# A minibinder at the strand edge of a DUF192 protein

A histidine on a short helix of the target, a DUF192 domain-containing protein from the Bacteroidota/Chlorobiota group, was the landmark of this site. A 70-residue minibinder gathered aromatic rings and a leucine around it, then ran along a neighbouring strand. All structures and outcomes here were computed, and none was confirmed by experiment.

Target sequence: MRTNKIKLILIPFFILGIFSGSCQKNPDEIKIDTGNNKESSKIQFKKQGEVYFQDSAKKLIKKIDVEIAETDETRHLGLMYRENMQEDQGMLFIFPVEEYQSFYMKNTIMPLDIMFVNSKKQIVKIHKNTTPYSEKSLPSFNPAVYVVEVNAGFSDKFGIKEGSYIDWRRN

Starting binder: DFYHYVNVQQLFRKALKDENLSDSIKKELRSMDIEEQYELVDSFMEYADKNKVSLKDFSKAFVEFLKELL

Backbone model:
């Protein structure tokens, strides 16, 4: 009985597995759906700031240009529907409170590395090579106030690790 | 409908303040470690997707989900 109460709670959901298909995720989204994303190859990256990746001694490793997602709307949209992004481009998410986050690749075409960053600007978790379109959660496992998203493979190529730091600035 | 992230602690704080949620359920929520919280939120996210819950209704739906589950 030091049982995992969550596992006991989840047993009823096994029964709900009779999913009769009427709850299909056929998007009720407009068929041009993502009206901001018409011909998604036409959406141009808009630099709004810079992120500087640093090693654990705070020595510069790599600089990228970023879009900044700091409103509810821009954070919830993220990089959804984007088809490409240059190696030196990414997105910086800024949250109003440092808390546990969970990210998702829903509607996200580009494979990403997703980095969770605490208020000391230290990277505390990296999810590498995330799967496009996956609805599996990507937890921070630590409180985070910033998140940086870059193309998959970026972390390995430039030696960015948990314990690395960032700095950032607005344009 | 479209959501790139979820704030786990915000969901829990709002549920703990909900006056219609029983003290027994609230005690259970307070006892969870972060891995248990993530598992619960993952189950809620499946529920929310199945029921087409909009982001603005997440906190209310989470309370309803907890009442059904517990």
């Amino acid at each position: 009985m030091r049982t995992n109460k969550i596992k006991l709670i989840l047993i009823p959901f096994f029964i709900l597995g009779i999913f009769s298909g009427s709850c299909q995720k056929n998007p009720d989204e407009i068929k041009i759906d993502t009206g901001n994303n018409k011909e998604s190859s036409k959406i141009q990256f808009k630099k709004q700031g810079e992120v500087y990746f640093q090693d654990s001694a705070k020595k510069l490793i790599k600089k990228i240009d970023v879009e900044i997602a700091e409103t509810d709307e821009t954070r919830h949209l993220g990089l959804m529907y984007r088809e490409n992004m240059q190696e030196d481009q990414g997105m910086l998410f800024i949250f109003p409170v440092e808390e546990y986050q969970s990210f998702y690749m829903k509607n996200t075409i580009m494979p990403l590395d997703i980095m969770f960053v605490n208020s000391k600007k230290q990277i505390v978790k990296i999810h590498k090579n995330t799967t496009p379109y996956s609805e599996k959660s990507l937890p921070s496992f630590n409180p985070a106030v910033y998140v940086v998203e870059v193309n998959a493979g970026f972390s390995d190529k430039f030696g960015i690790k948990e314990g690395s730091y960032i700095d950032w600035r607005r344009n | 409908d479209f959501y790139h992230y979820v704030n786990v602690q915000q969901l829990f704080r709002k549920a703990l303040k909900d006056e219609n949620l029983s003290d027994s359920i609230k005690k259970e929520l307070r006892s969870m470690d972060i891995e248990e919280q993530y598992e619960l939120v993952d189950s809620f996210m499946e529920y929310a997707d199945k029921n087409k819950v909009s982001l603005k209704d997440f906190s209310k739906a989470f309370v309803e989900f907890l009442k059904e589950l517990l």

That histidine, target H76, bordered a pocket lined by M80, F93, F103 and E149, which held binder H4. Binder residues 4, 6 and 8 made backbone hydrogen bonds to target Y104, S102 and Y100, respectively. Each design was made from, and compared with, the best so far, called the reference.

## The third helix, the pocket and the strand edge

S43→E appeared to have no effect on predicted binding and was not kept. On the binder's third helix, serine had only grazed target L10 and F13. Glutamate rested against L10 and the pose shifted, with no net benefit.

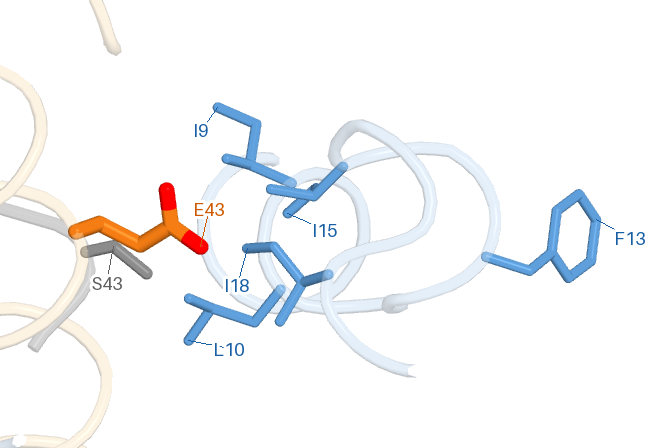
S43→E, with the old side chain in gray, the new one in orange, and target residues including L10 and F13 in blue. Throughout, dashed lines are the polar contacts of just the one model drawn; only those that persist from model to model count as bonds in the text.

The binder bearing H4→R outperformed the reference in the prediction and replaced it. Arginine kept this loop residue's backbone hydrogen bonds to target H76 and Y104. It gave up contact with G78, F93 and F103, but turned histidine's hydrogen bond to E149 into a salt bridge. Pairing with that carboxylate was probably worth more than touching the pocket's aromatic wall.

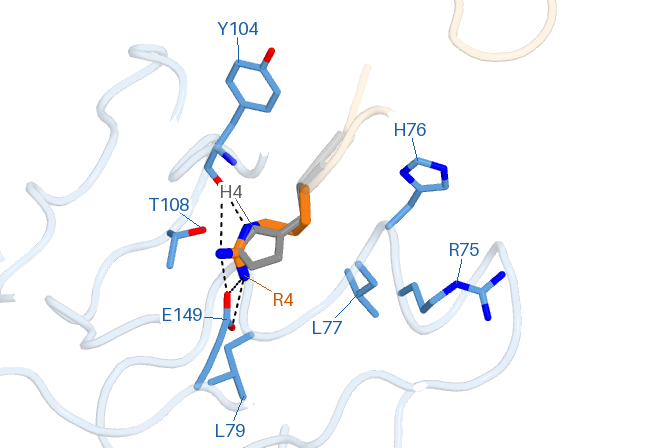
H4→R among target H76, Y104, T108 and E149.

With Q9→S applied, binding was predicted to go up, and this design became the reference. Near the start of the binder's first helix, serine kept the contact with target E99 and the hydrogen bond to the Y100 backbone. Glutamine's packing against Y100 was lost, while binder V8 gained it, suggesting that a smaller side chain let the helix settle closer.

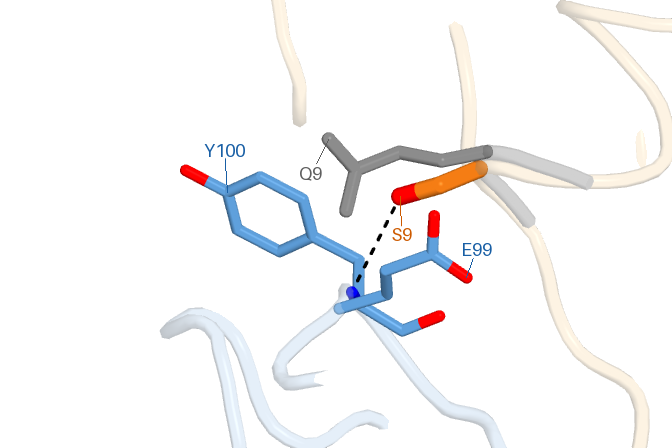
Q9→S beside target E99 and Y100.

The binder bearing R4→M was predicted to engage the target far less tightly than the reference. Methionine preserved the backbone pairing and reached target G78, L79, F93 and F103, but lost the E149 salt bridge and the side-chain hydrogen bond to the Y104 backbone. Hydrophobic contact seemed a poor substitute, and R4 stayed.

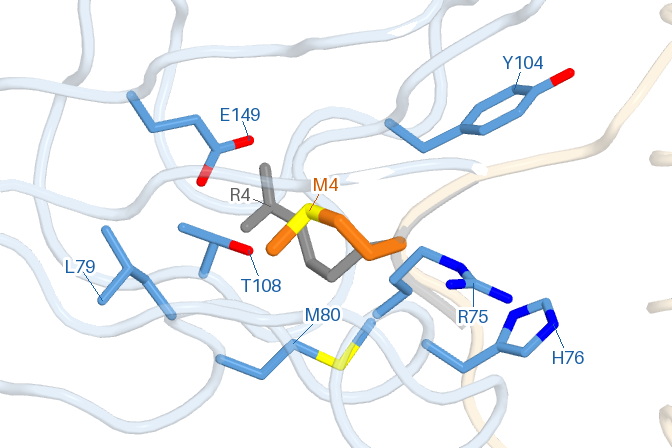
R4→M with target H76, L79, M80 and E149.

Y5→H appeared to impair predicted binding and was dropped. On the binder's short strand, histidine still lay against target R75, H76, F95 and F103 and hydrogen-bonded to H76. Tyrosine's hydrogen bond to R75 was gone, plausibly because the shorter side chain could not reach.

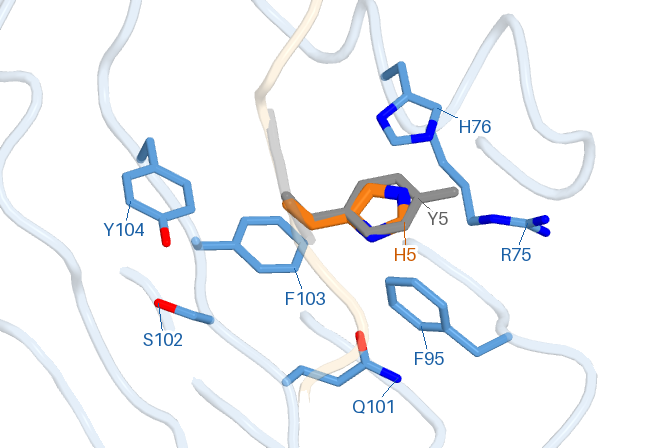
Y5→H with target R75, H76, F95 and F103.

The binder bearing R4→W fell far short of the reference in the prediction. Tryptophan touched much of the pocket, including target F93, F103, M105 and T108, but forfeited the salt bridge and the backbone pairing with H76. Binder Y3 also lost target Y104 and K106, so the bulky ring may have displaced the loop. Arginine was retained.

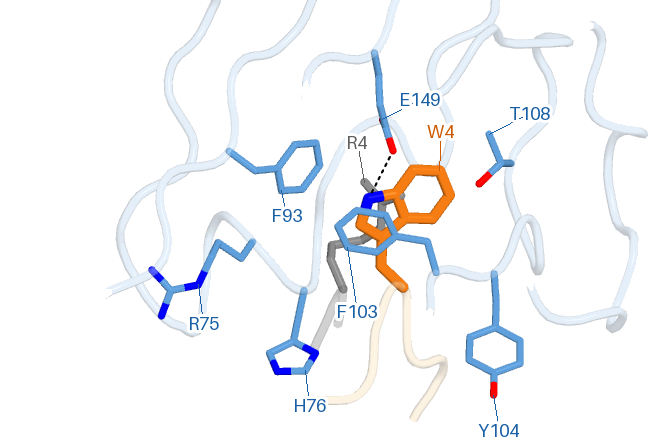
R4→W with target H76, F93, F103 and E149.

## In and around the pocket

With F2→I applied, computed binding stayed flat, and F2 remained. In the binder's opening loop, phenylalanine had covered target H76, L77 and M80, whereas isoleucine reached only M80. The ring's wider coverage apparently added little.

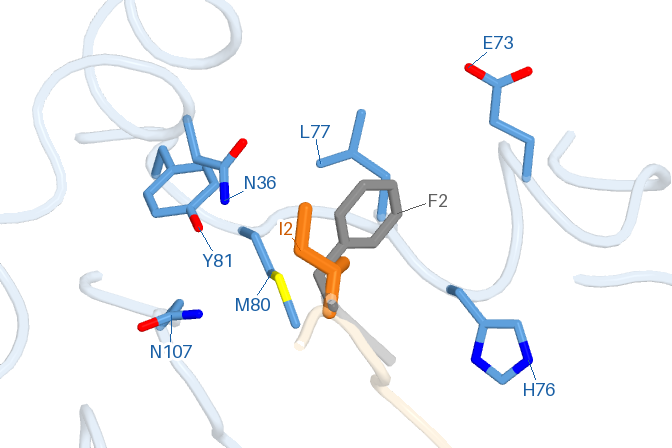
F2→I near target H76, L77 and M80.

The binder bearing V6→L was expected to engage the target about as tightly as the reference, which stood. This strand residue lost its contact with target Y104, and binder D42 lost its hydrogen bond to target S137. The backbone pairing with target S102 survived and may be what mattered at position 6.

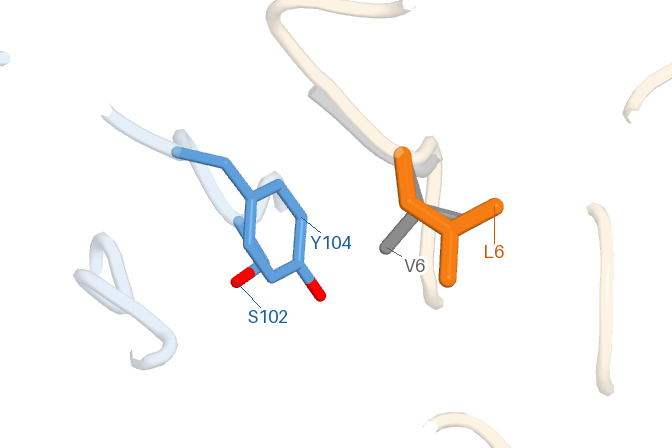
V6→L beside target S102 and Y104.

R4→Q appeared to weaken modelled binding and was set aside. Glutamine held the backbone pairing and found a hydrogen bond to target T108, but lost arginine's side-chain links to E149 and the Y104 backbone. Being polar though neutral may explain why it cost less than methionine or tryptophan.

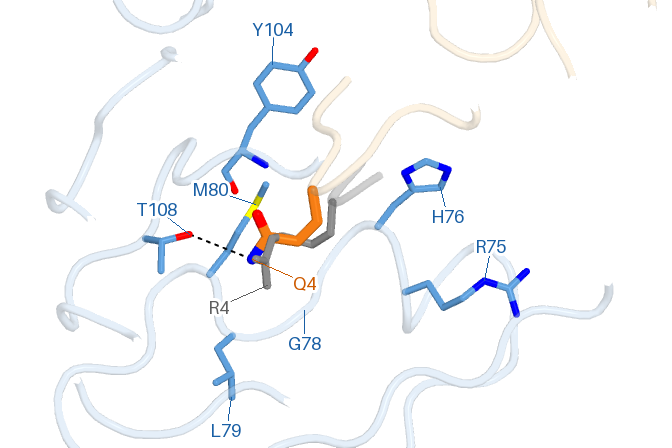
R4→Q with target H76, M80, Y104 and T108.

## The target's N-terminal helix

The binder bearing E36→R performed like the reference in the prediction and was not adopted. On the third helix, glutamate had only brushed target K7, and arginine found no lasting partner. Contacts from binder M32 and L40 to target I6 and L10 also vanished, without evident cost.

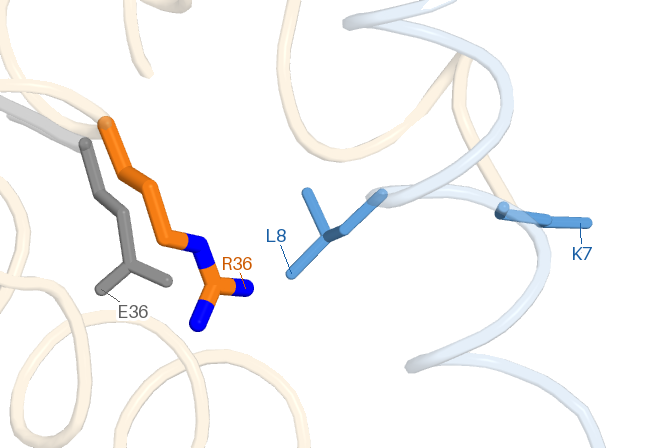
E36→R near target K7 and L8.

When L69→I was applied, predicted binding held level, so L69 stayed. The branched isoleucine on the fourth helix lost leucine's contact with target I9, and binder L40 again left target L10. This hydrophobic patch seemed to contribute little.

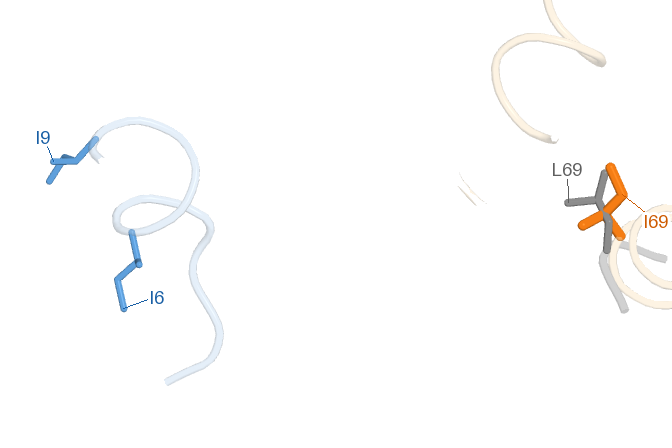
L69→I near target I6 and I9.

## Both ends of the paired strand

The binder bearing R4→E was predicted to hold the target far less tightly than the reference and was discarded. The backbone pairing persisted, and glutamate gained a hydrogen bond to the backbone of target L79. However, a negative charge now sat close to E149, probably replacing attraction with repulsion.

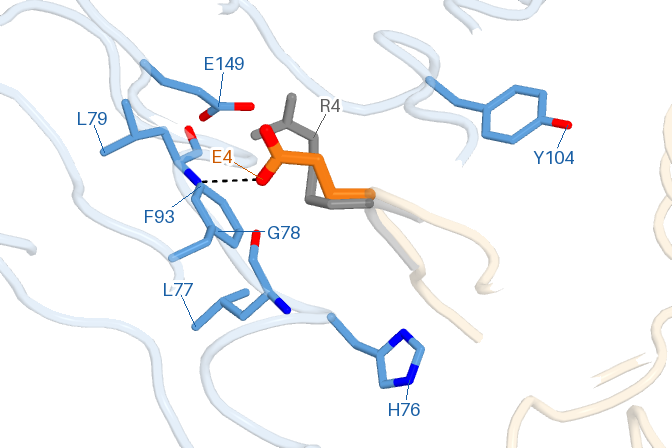
R4→E with target H76, L79, Y104 and E149.

S9→F appeared to impair predicted binding severely, leaving serine in place. The ring lay against target E99 and Y100 but could not make serine's hydrogen bond to the Y100 backbone, and binder V8 lost its packing there. Both bulk and the missing bond may have contributed.

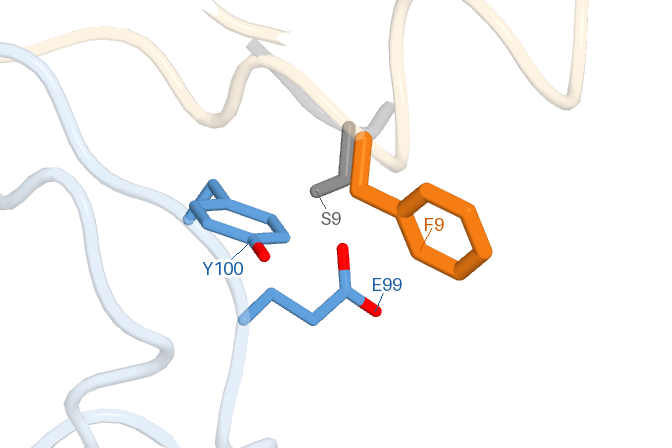
S9→F beside target E99 and Y100.

The binder bearing V8→A underperformed the reference in the calculation and was not carried forward. Like valine, alanine at the start of the first helix touched target Y100 and paired with its backbone, so the local contacts did not explain the drop. Farther off, binder Y38 lost a hydrogen bond to the backbone of target S140.

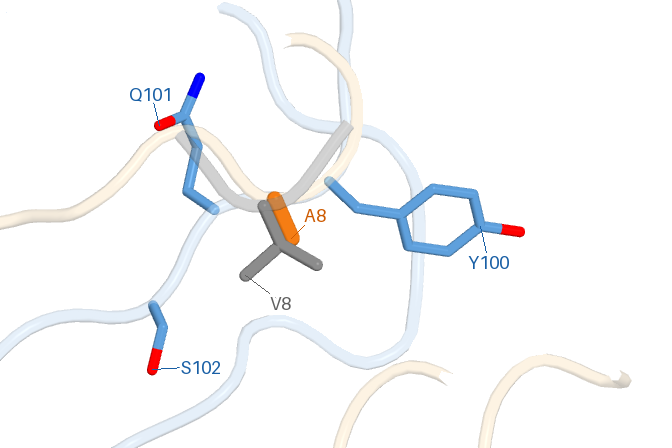
V8→A with target Y100, Q101 and S102.

## The flanks of the site

With L55→F applied, binding was predicted to rise, and this design became the reference. From a binder loop, leucine had touched target H76, while phenylalanine spanned both E73 and H76. Binder R4 also gained a backbone hydrogen bond to H76. The broader ring probably covered this helix better.

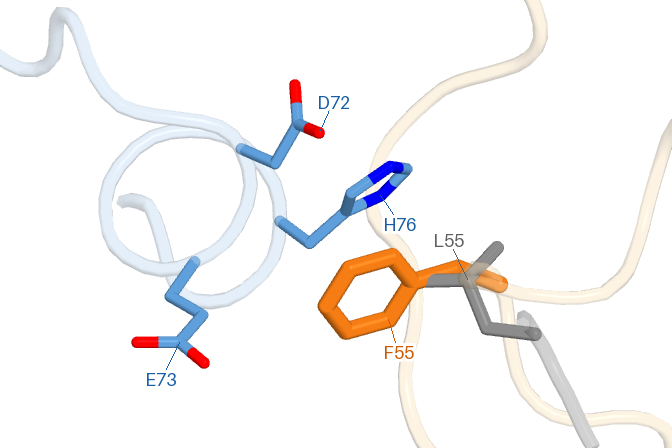
L55→F with target D72, E73 and H76.

The binder bearing Y38→F was modelled to engage the target about as tightly as the reference, so Y38 stayed. Without its hydroxyl, this third-helix residue lost hydrogen bonds to target Q101, S140 and F141, while the ring lay against Y100, P139 and F141. Ring packing apparently sufficed.

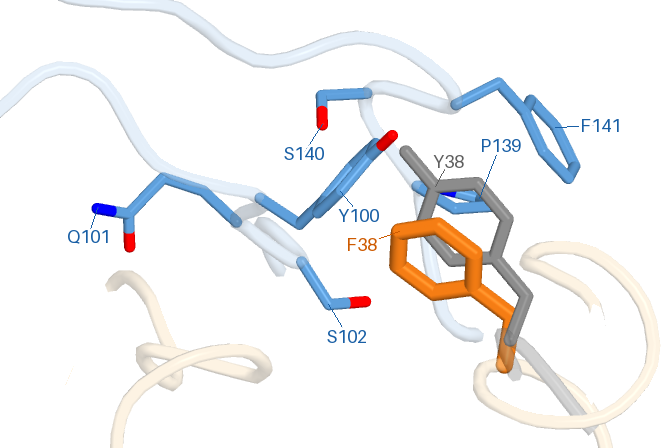
Y38→F among target Y100, Q101, P139, S140 and F141.

## The whole interface

The best design combined H4→R, Q9→S and L55→F. It was predicted to bind far better than the starting binder, with a confidently modelled interface.

Final binder: DFYRYVNVSQLFRKALKDENLSDSIKKELRSMDIEEQYELVDSFMEYADKNKVSFKDFSKAFVEFLKELL

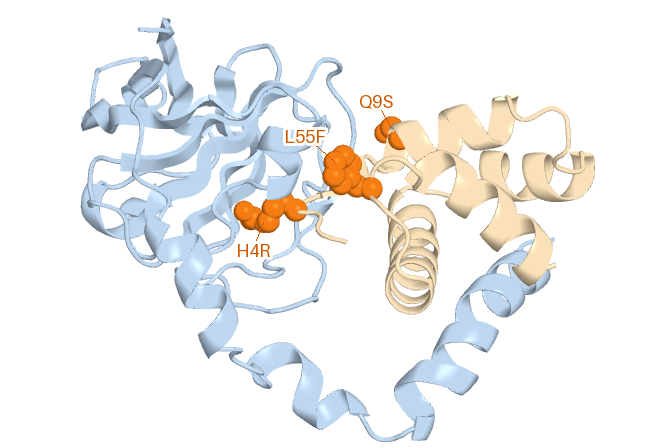
The final complex, with the target in pale blue, the binder in pale orange, and the side chains from H4→R, Q9→S and L55→F as orange spheres.

The predictions favored a binder whose residues 4 to 9 followed the target backbone from Y104 to Y100. They preferred arginine at position 4, facing target E149, and tyrosine at 5, reaching target R75 and H76. Valine did better than alanine at 8, a small hydrogen-bonding serine suited 9, and phenylalanine at 55 covered target E73 and H76. The mutations tried at binder positions 2, 6, 36, 38, 43 and 69 made little difference. The predictions argued against neutral glutamine at 4 and shorter side chains at 5 and 8, and most strongly against a hydrophobic or acidic residue at 4 or a bulky ring at 9.